Mutating a minibinder against the sensor protein SpaK

The site on SpaK, a subtilin biosynthesis sensor protein from Lachnospiraceae, posed a mixed chemical problem. A strand offered backbone hydrogen bonds, while aromatic and aliphatic side chains lay among carboxylates that are costly to bury without a partner. All structures and binding verdicts here were computed, not measured.

Target sequence: MGYRTVDEWGSFEFQNADVEAIRKERGHWYLELGYVTILPDNSCNRDIRKMGTNELTLQLQHVQVDEILEEGFKLYDADGNFTKSVDDRVLLSEEYDAWMEDMVGGAVYQILRKDTGDEALPYQYEIYLDANDRTYLAKVSAKHDVETWERFMNRHSE

Starting binder, 65 residues: MELEVHVGRDDDGDLVIRVYDPETQRSVSIRLPAERHVPEPSREFIERKVRRVLGRPDVTVELIQ

Modelled complex:
Amino acid sequence: MGYRTVDEWGSFEFQNADVEAIRKERGHWYLELGYVTILPDNSCNRDIRKMGTNELTLQLQHVQVDEILEEGFKLYDADGNFTKSVDDRVLLSEEYDAWMEDMVGGAVYQILRKDTGDEALPYQYEIYLDANDRTYLAKVSAKHDVETWERFMNRHSE
Amino acid sequence: MELEVHVGRDDDGDLVIRVYDPETQRSVSIRLPAERHVPEPSREFIERKVRRVLGRPDVTVELIQ
């Protein structure tokens, strides 16, 4: 038995966390993340400082995948002249399972949560992952974010 | 080798990563959509993006003002 928080997305720093797995089960997504930071305002963190955990599961409940894309870019020369554009590539829904496997070994760039105003799926999560030399954005709507971990680990500040 | 990189925003708010290669004395700019990027992306993100976009996996970046 470890620690559990619900809808406390904002009390974690997910940046640079390792992606150990992304699993889907009964409409829920489970992101297994390595080296997540837990902020002092987290309801389970009784310390006055940031703490860590080596392994954390971020469960998103009742996921509706709104879009998954590979981020493109635009290039310009020194004079500001456009030289090249690579468009975003929107994944087909048939690619989602393979994409989840492909993200293993990548890292979290950021995870943002936005309110949708919909009571059924009140949150949209923007999950930015760096994997295989690509940046991916998954926009998924969900009912809750649920965070579970076993132990706090000390962070050496400074 | 280390590339000199300035990170800023254009008038539309898009993230602009300006890369200068001191060995070739050439510059390029990478633009990414405004709504997807934090105000101050990490050096590690910038480095990965530069490596990927320029096809130069062994470079490092120095962020300059």
């Amino acid at each position: 038995m470890g620690y559990r928080t619900v809808d406390e997305w904002g009390s974690f720093e997910f940046q640079n966390a390792d992606v150990e797995a992304i699993r889907k089960e009964r409409g829920h997504w489970y992101l297994e993340l390595g080296y997540v930071t837990i902020l002092p305002d987290n309801s389970c963190n009784r310390d006055i400082r940031k703490m860590g955990t080596n392994e954390l599961t971020l469960q998103l409940q009742h996921v509706q995948v709104d879009e998954i894309l590979e981020e493109g870019f635009k290039l310009y020369d020194a004079d500001g002249n456009f030289t090249k554009s690579v468009d975003d590539r929107v994944l087909l829904s048939e690619e989602y399972d393979a994409w989840m496997e492909d993200m293993v070994g990548g890292a979290v760039y950021q995870i943002l949560r936005k309110d949708t105003g919909d009571e059924a799926l009140p949150y949209q999560y923007e999950i930015y992952l760096d994997a295989n030399d690509r940046t991916y954005l998954a926009k998924v709507s969900a009912k809750h974010d649920v965070e579970t971990w076993e132990r706090f680990m000390n962070r050496h500040s400074e | 080798m280390e590339l000199e990189v300035h990170v800023g925003r254009d008038d539309d708010g898009d993230l602009v990563i300006r890369v200068y290669d001191p060995e070739t004395q050439r510059s390029v700019s990478i633009r990414l959509p405004a709504e997807r990027h934090v105000p101050e992306p990490s050096r590690e993100f910038i480095e990965r993006k530069v490596r990927r976009v320029l096809g130069r996996p062994d470079v490092t970046v120095e962020l300059i003002q």

The binder's third strand paired with target Lys74, Tyr76 and Ala78. The following loop reached target Glu71 and Asp88, and the first helix lay against target Phe73, Tyr109 and Asp130. Each trial mutated the current lead, the best binder so far, and was judged against it.

Trial 1 combined Ser29→Pro, Arg36→Leu and Arg52→Ile. In short, predicted binding was far worse. No reliable pose emerged. Binder Ser29 had paired with the backbone of target Tyr76, while Arg36 had formed salt bridges with target Glu71 and Asp88, and Arg52 with target Glu70. Proline lacks a backbone NH, and neither aliphatic replacement carries a charge, so all three were suspects.

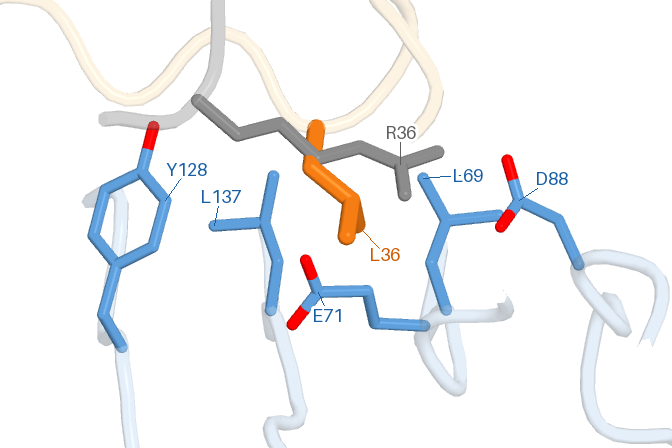
Arg36→Leu, with the old side chain gray, the new one orange, and target residues including Glu71, Asp88 and Tyr128 blue. Here and below, any dashes link polar atoms that lie close in one sampled model; only those that persist from model to model count as bonds in the text.

Trial 2 tried Ser27→Gly, Glu35→Ala and Arg36→Ser. The computed outcome was a large loss. The binder's placement became uncertain. Its Ser27 had bonded to target Ala78, and its Glu35 had only grazed target Tyr128. Removing the loop arginine plausibly contributed.

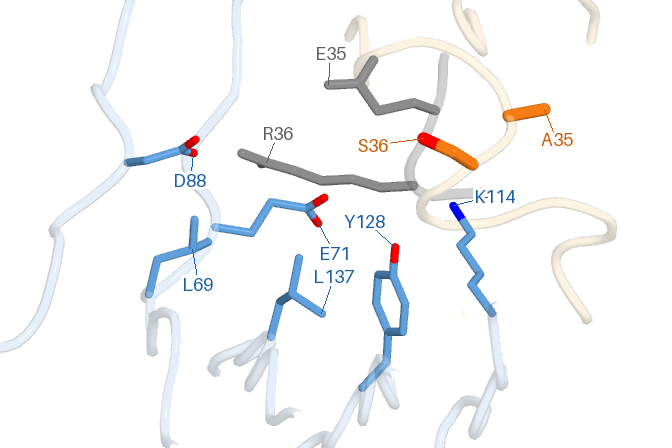
Arg36→Ser and Glu35→Ala, overlaid on the earlier pose, with target Glu71, Asp88 and Tyr128.

Trial 3 introduced Ser29→Leu, Arg36→Lys and Arg52→Gln. Predicted affinity came out far behind. Keeping a positive charge in the loop was not enough in this combination, though without a dependable pose I could not apportion blame.

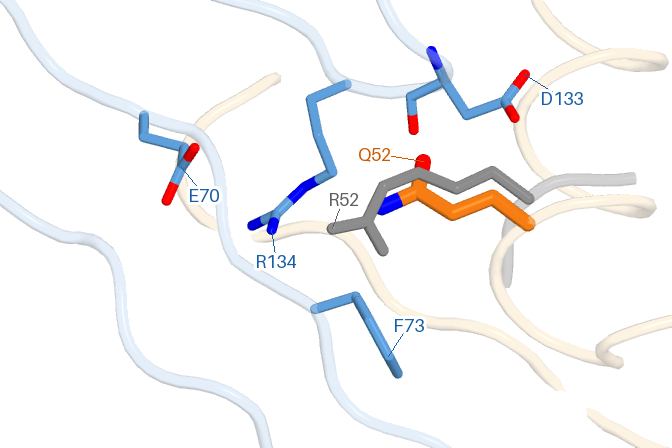
Arg52→Gln with target Glu70, Phe73, Asp133 and Arg134.

Trial 4 isolated Arg52→Ile. In a word, the prediction was worse. On the helix, isoleucine rested against target Asp130 and Asp133 but gave up the Glu70 salt bridge and the hydrogen bond to the Asp133 backbone. Binder His37 also lost its hydrogen bonds. A hydrocarbon seemed a poor match for this acidic patch.

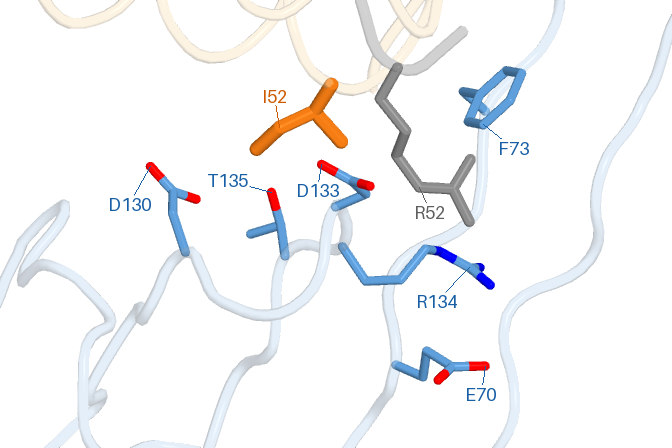
Arg52→Ile with target Glu70, Asp130 and Asp133.

Trial 5 made Val28→Glu, Arg31→Thr and Arg48→Tyr. The modelled outcome was a heavy loss. No trustworthy complex resulted. The two strand residues had lain by target Tyr76, and the helix arginine had paired with target Asp130. Making the binder more negative beside an acidic surface may have hurt.

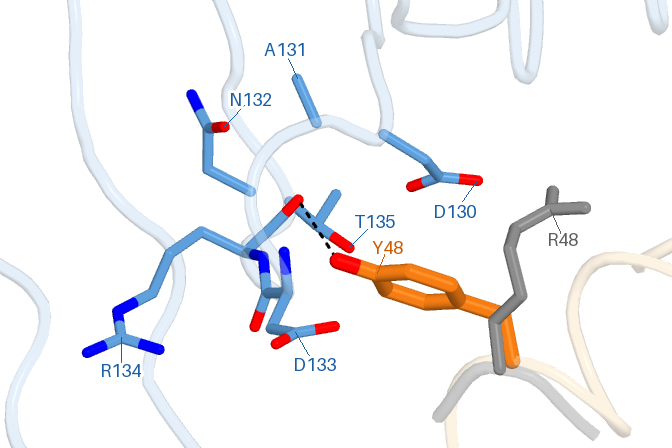
Arg48→Tyr with target Asp130, Asp133 and Thr135.

Trial 6 brought Asp11→Pro, Arg36→His and Val38→Gly, all in loops. Expected affinity came out behind the current lead. The pose was unresolved. Binder Asp11 had made no steady contact, and Val38 had only brushed target Tyr109 and Gln110. Histidine, short and mostly neutral, probably could not replace arginine's salt bridges.

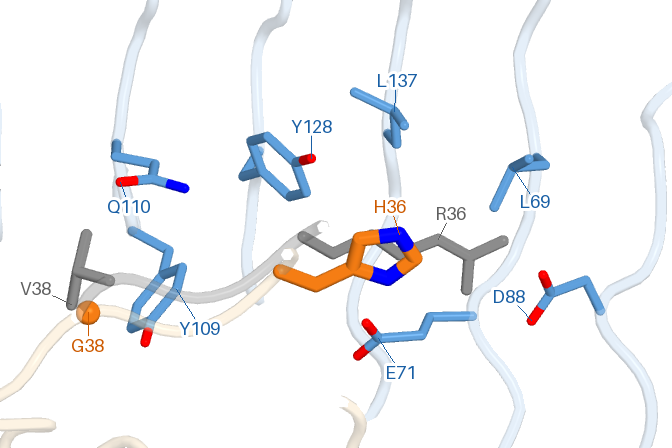
Arg36→His and Val38→Gly with target Glu71, Asp88, Tyr109 and Gln110.

Trial 7 tested Arg31→Ile. My one-word summary of its predicted binding was worse. Both residues paired with the backbone of target Lys74 and lay against Tyr76, so the contacts did not explain the drop.

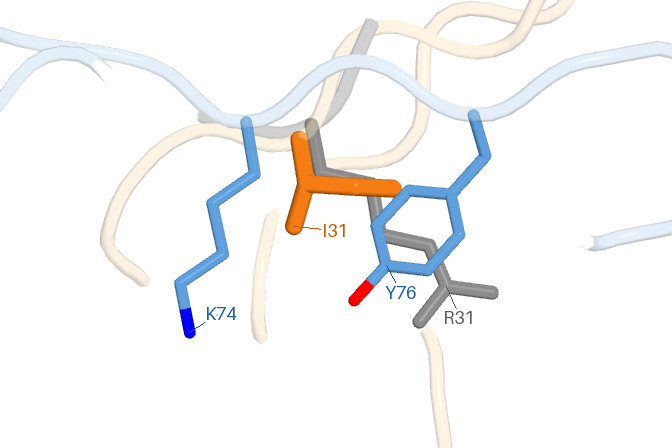
Arg31→Ile with target Lys74 and Tyr76.

Trial 8 tested His37→Phe. The predicted outcome was a large loss. The variant could not be placed reliably. The loop histidine had hydrogen-bonded to target Glu71 and Tyr109, which a phenyl ring cannot do, suggesting that the ring's nitrogens mattered.

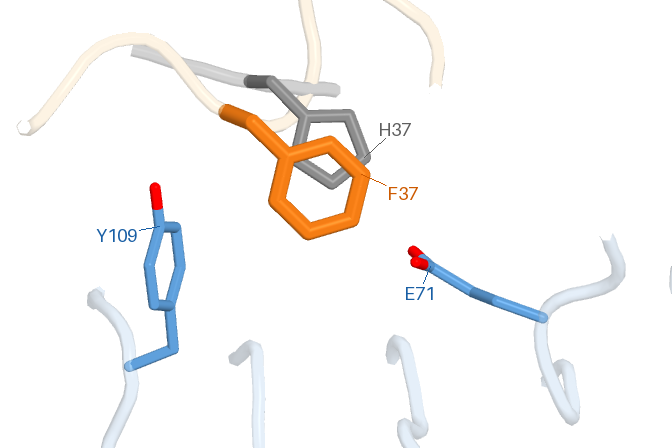
His37→Phe with target Glu71 and Tyr109.

Trial 9 tested Val28→Phe. Computed affinity came out ahead, and the variant became the current lead. Valine had skimmed target Tyr76, and phenylalanine only skimmed Leu75, Tyr76 and Asp77. Along the same binder strand, Ile30 gained packing against target Phe73, while Ser27 lost its hold on target Ala78. The benefit may have come indirectly, from the strand settling differently.

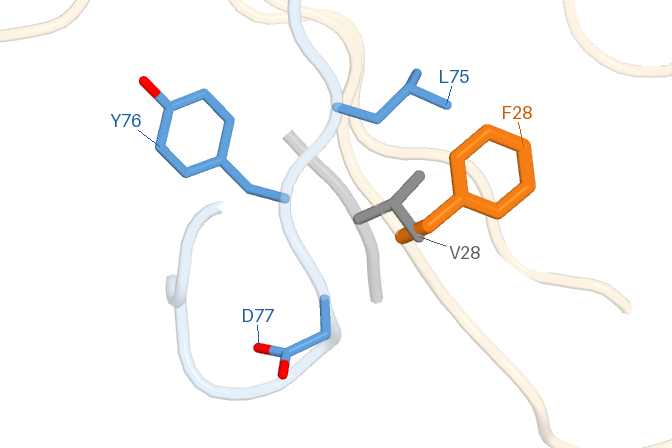
Val28→Phe with target Leu75, Tyr76 and Asp77.

Trial 10 isolated Arg36→Val. Put briefly, predicted binding was far worse. Valine packed against target Leu69 and Glu71, but the salt bridges to Glu71 and Asp88 vanished, as did the backbone bond to Gln110. Binder His37 lost its hydrogen bonds too. Nonpolar contact apparently could not replace a long cation between two carboxylates.

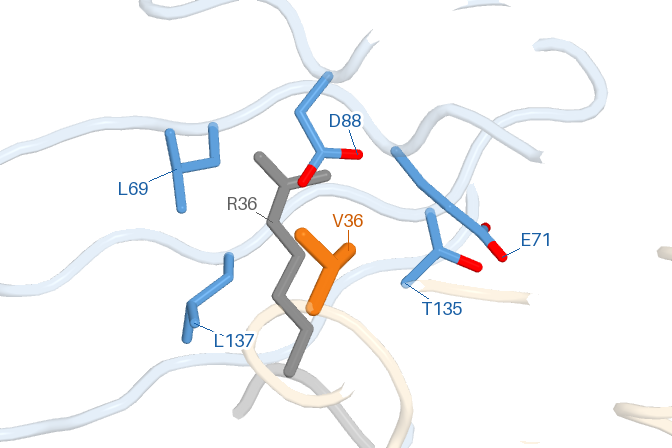
Arg36→Val, with the old binder overlaid on the new pose, beside target Leu69, Glu71 and Asp88.

Trial 11 combined Arg36→Trp, Pro41→Lys and Arg52→Lys. The computed outcome was a steep loss. No convincing pose remained. Binder Pro41 had scarcely met target Tyr109, whereas both arginines had held salt bridges. Tryptophan's bulk was probably no substitute for charge.

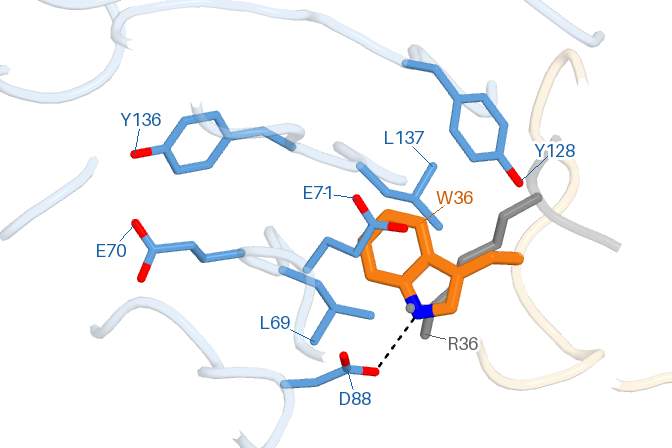
Arg36→Trp with target Glu71, Asp88 and Tyr128.

Trial 12 made Ile30→Trp, Leu32→Arg and Arg36→Val. Modelled affinity fell far behind. The new contacts were uncertain. Binder Ile30 and Leu32 had both covered target Phe73, where bulk or charge might fit badly, but Arg36→Val had already been very costly alone.

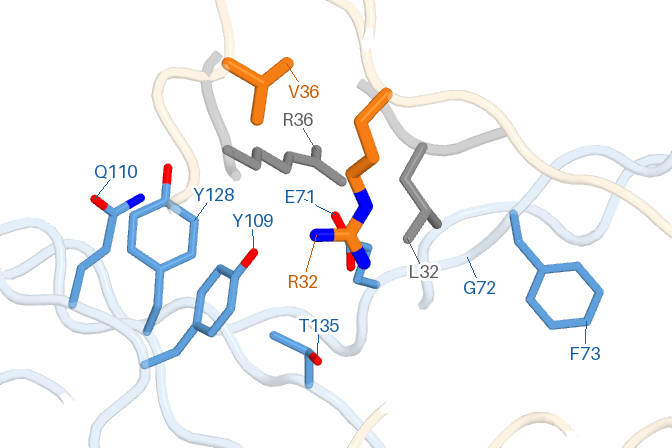
Arg36→Val and Leu32→Arg, overlaid on the earlier pose, with target Glu71, Phe73 and Tyr128.

Trial 13 tried Ser27→Asn, Leu32→Pro and Arg36→Phe. The prediction, summed up, was far worse. It yielded no credible pose. Binder Ser27 had been only marginally in contact, so a proline within the strand and the missing loop charge seemed likelier causes.

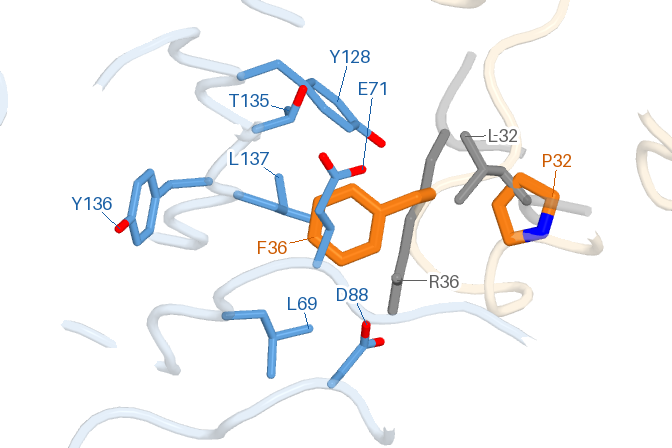
Arg36→Phe and Leu32→Pro with target Leu69, Glu71, Asp88 and Tyr128.

Trial 14 introduced Glu35→Ser, Phe45→Leu and Val53→Ser. The expected outcome was a large loss. The binding geometry was left in doubt. On the binder's helix, Phe45 had leaned on target Tyr109 and Asp130, and Val53 on target Phe73 and Leu75. Serine may have suited that greasy patch poorly, but its effect was not isolated.

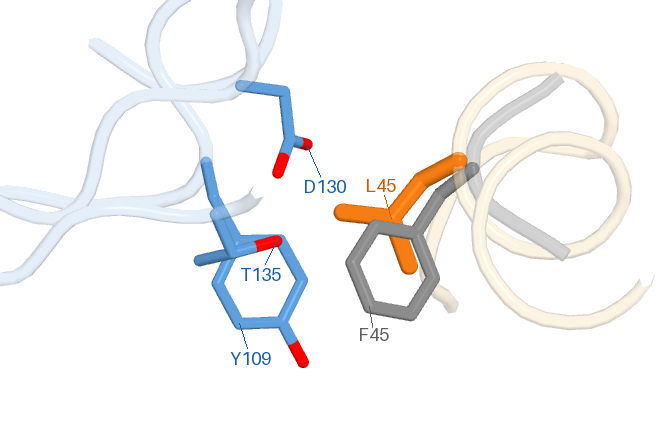
Phe45→Leu with target Tyr109, Asp130 and Thr135.

Trial 15 combined Arg31→Ala, Pro39→Val and Phe45→Gln. Predicted affinity came out ahead, and all three entered the current lead. Alanine kept the strand contacts with target Lys74 and Tyr76. Where proline had made no steady contact, valine packed against target Gln110 and bonded to it through the loop backbone. Glutamine stayed against target Tyr109, gave up packing on Asp130, and hydrogen-bonded to Gln15, Asn16 and the backbone of Val108 and Tyr109. Binder Glu40 and Ser42 also gained hydrogen bonds, although Val38 lost its contacts with target Tyr109. The wider polar network plausibly explained the joint gain.

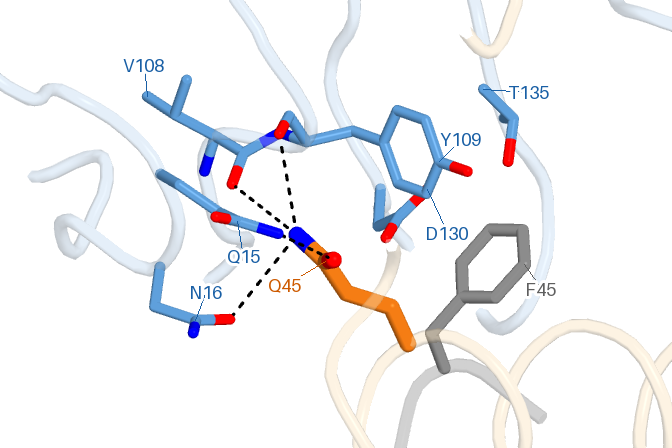
Phe45→Gln with target Gln15, Asn16, Val108 and Tyr109.

Trial 16 brought Pro41→Asp, Arg48→Asn and Arg51→Pro. In two words, modelled binding was much worse. Aspartate traded packing on target Tyr109 for a hydrogen bond, asparagine traded the salt bridge with target Asp130 for a bond to Asn16, and proline lost touch with target Asp133. Binder Val39 also let go of target Gln110. Proline may have strained the helix, and the more negative charge may have added to the cost.

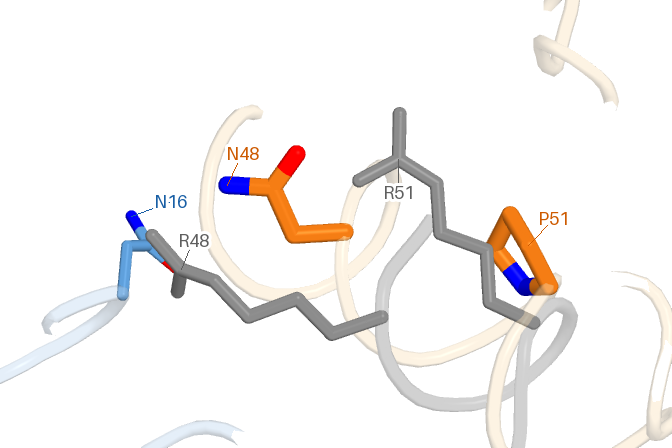
Arg48→Asn and Arg51→Pro, with the old binder overlaid on the new pose, and target Asn16.

Trial 17 made Val38→Thr, Gln45→Lys and Arg48→Ala. The computed outcome was a gain, and this variant became the current lead. Threonine turned a glancing contact with target Gln110 into a hydrogen bond, though binder Val39 lost its contacts there. Lysine gave up glutamine's hydrogen bonds but lay against target Tyr109, bonded to Thr135 and formed a salt bridge with Asp130. Alanine surrendered the arginine's bridge to that same aspartate and rested on target Asp133. The lysine thus appeared to take over the arginine's job, though no mutation could be credited alone.

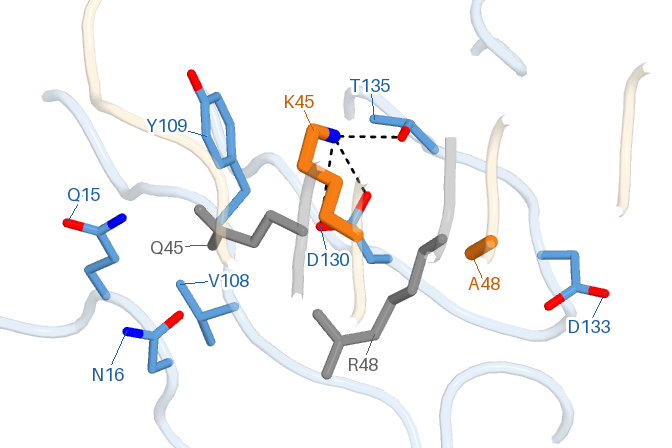
Gln45→Lys and Arg48→Ala with target Tyr109, Asp130, Asp133 and Thr135.

Trial 18 tested Ser29→Gly. Predicted affinity came out about even, and the current lead kept its serine. Backbone pairing with target Tyr76, which needs no side chain, persisted. Binder His37 lost its packing on target Glu71, and binder Thr38 its bond to target Gln110, at no evident cost.

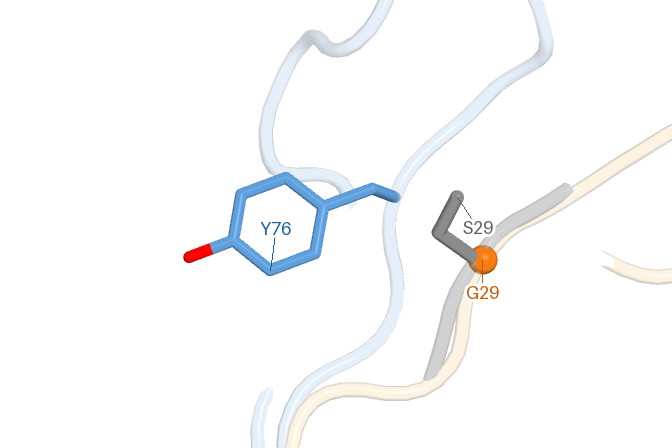
Ser29→Gly with target Tyr76.

The best design overall came from trial 17 and was predicted to bind far better than the start. It carried Val28→Phe, Arg31→Ala, Val38→Thr, Pro39→Val, Phe45→Lys (by way of glutamine) and Arg48→Ala.

Final binder: MELEVHVGRDDDGDLVIRVYDPETQRSFSIALPAERHTVEPSREKIEAKVRRVLGRPDVTVELIQ

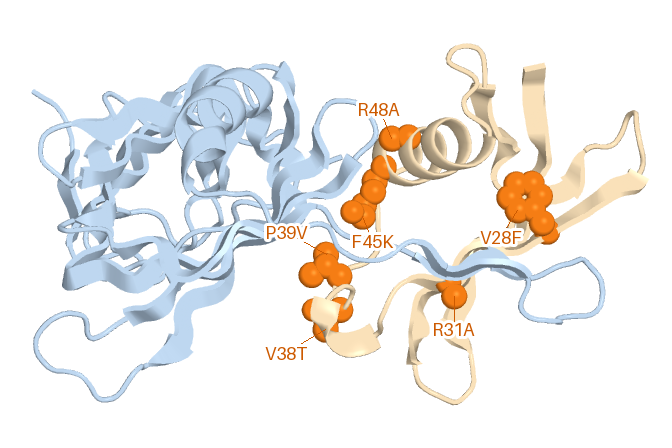
The final complex, with the target pale blue, the binder pale orange, and side chains that differ from the start as orange spheres.

The predictions favored a binder that paired with the target's strand, covered its hydrophobic patch and supplied cations for its carboxylates. Binder positions 29 and 31 bonded to target Tyr76 and Lys74 through the backbone, and small side chains sufficed. Nonpolar binder Ile30, Leu32 and Val53 covered the patch formed by target Phe73 and Leu75, though none was mutated alone, and phenylalanine was preferred to valine at nearby binder position 28.

Single mutations gave the clearest support to binder Arg36, bridging target Glu71 and Asp88, binder His37, bonding to target Glu71, and binder Arg52, pairing with target Glu70. In the final model, binder Lys45, Lys49 and Arg51 added salt bridges to target Asp130, Glu71 and Asp133 respectively, and both improvements involving position 45 put a long polar side chain there. The predictions disfavored every variant that replaced Arg36, as well as phenylalanine at 37 and isoleucine at 31 or 52. More tentatively, the combined mutations argued against putting proline in the contacting strand or helix, and against leaving target Asp130 without a positive partner.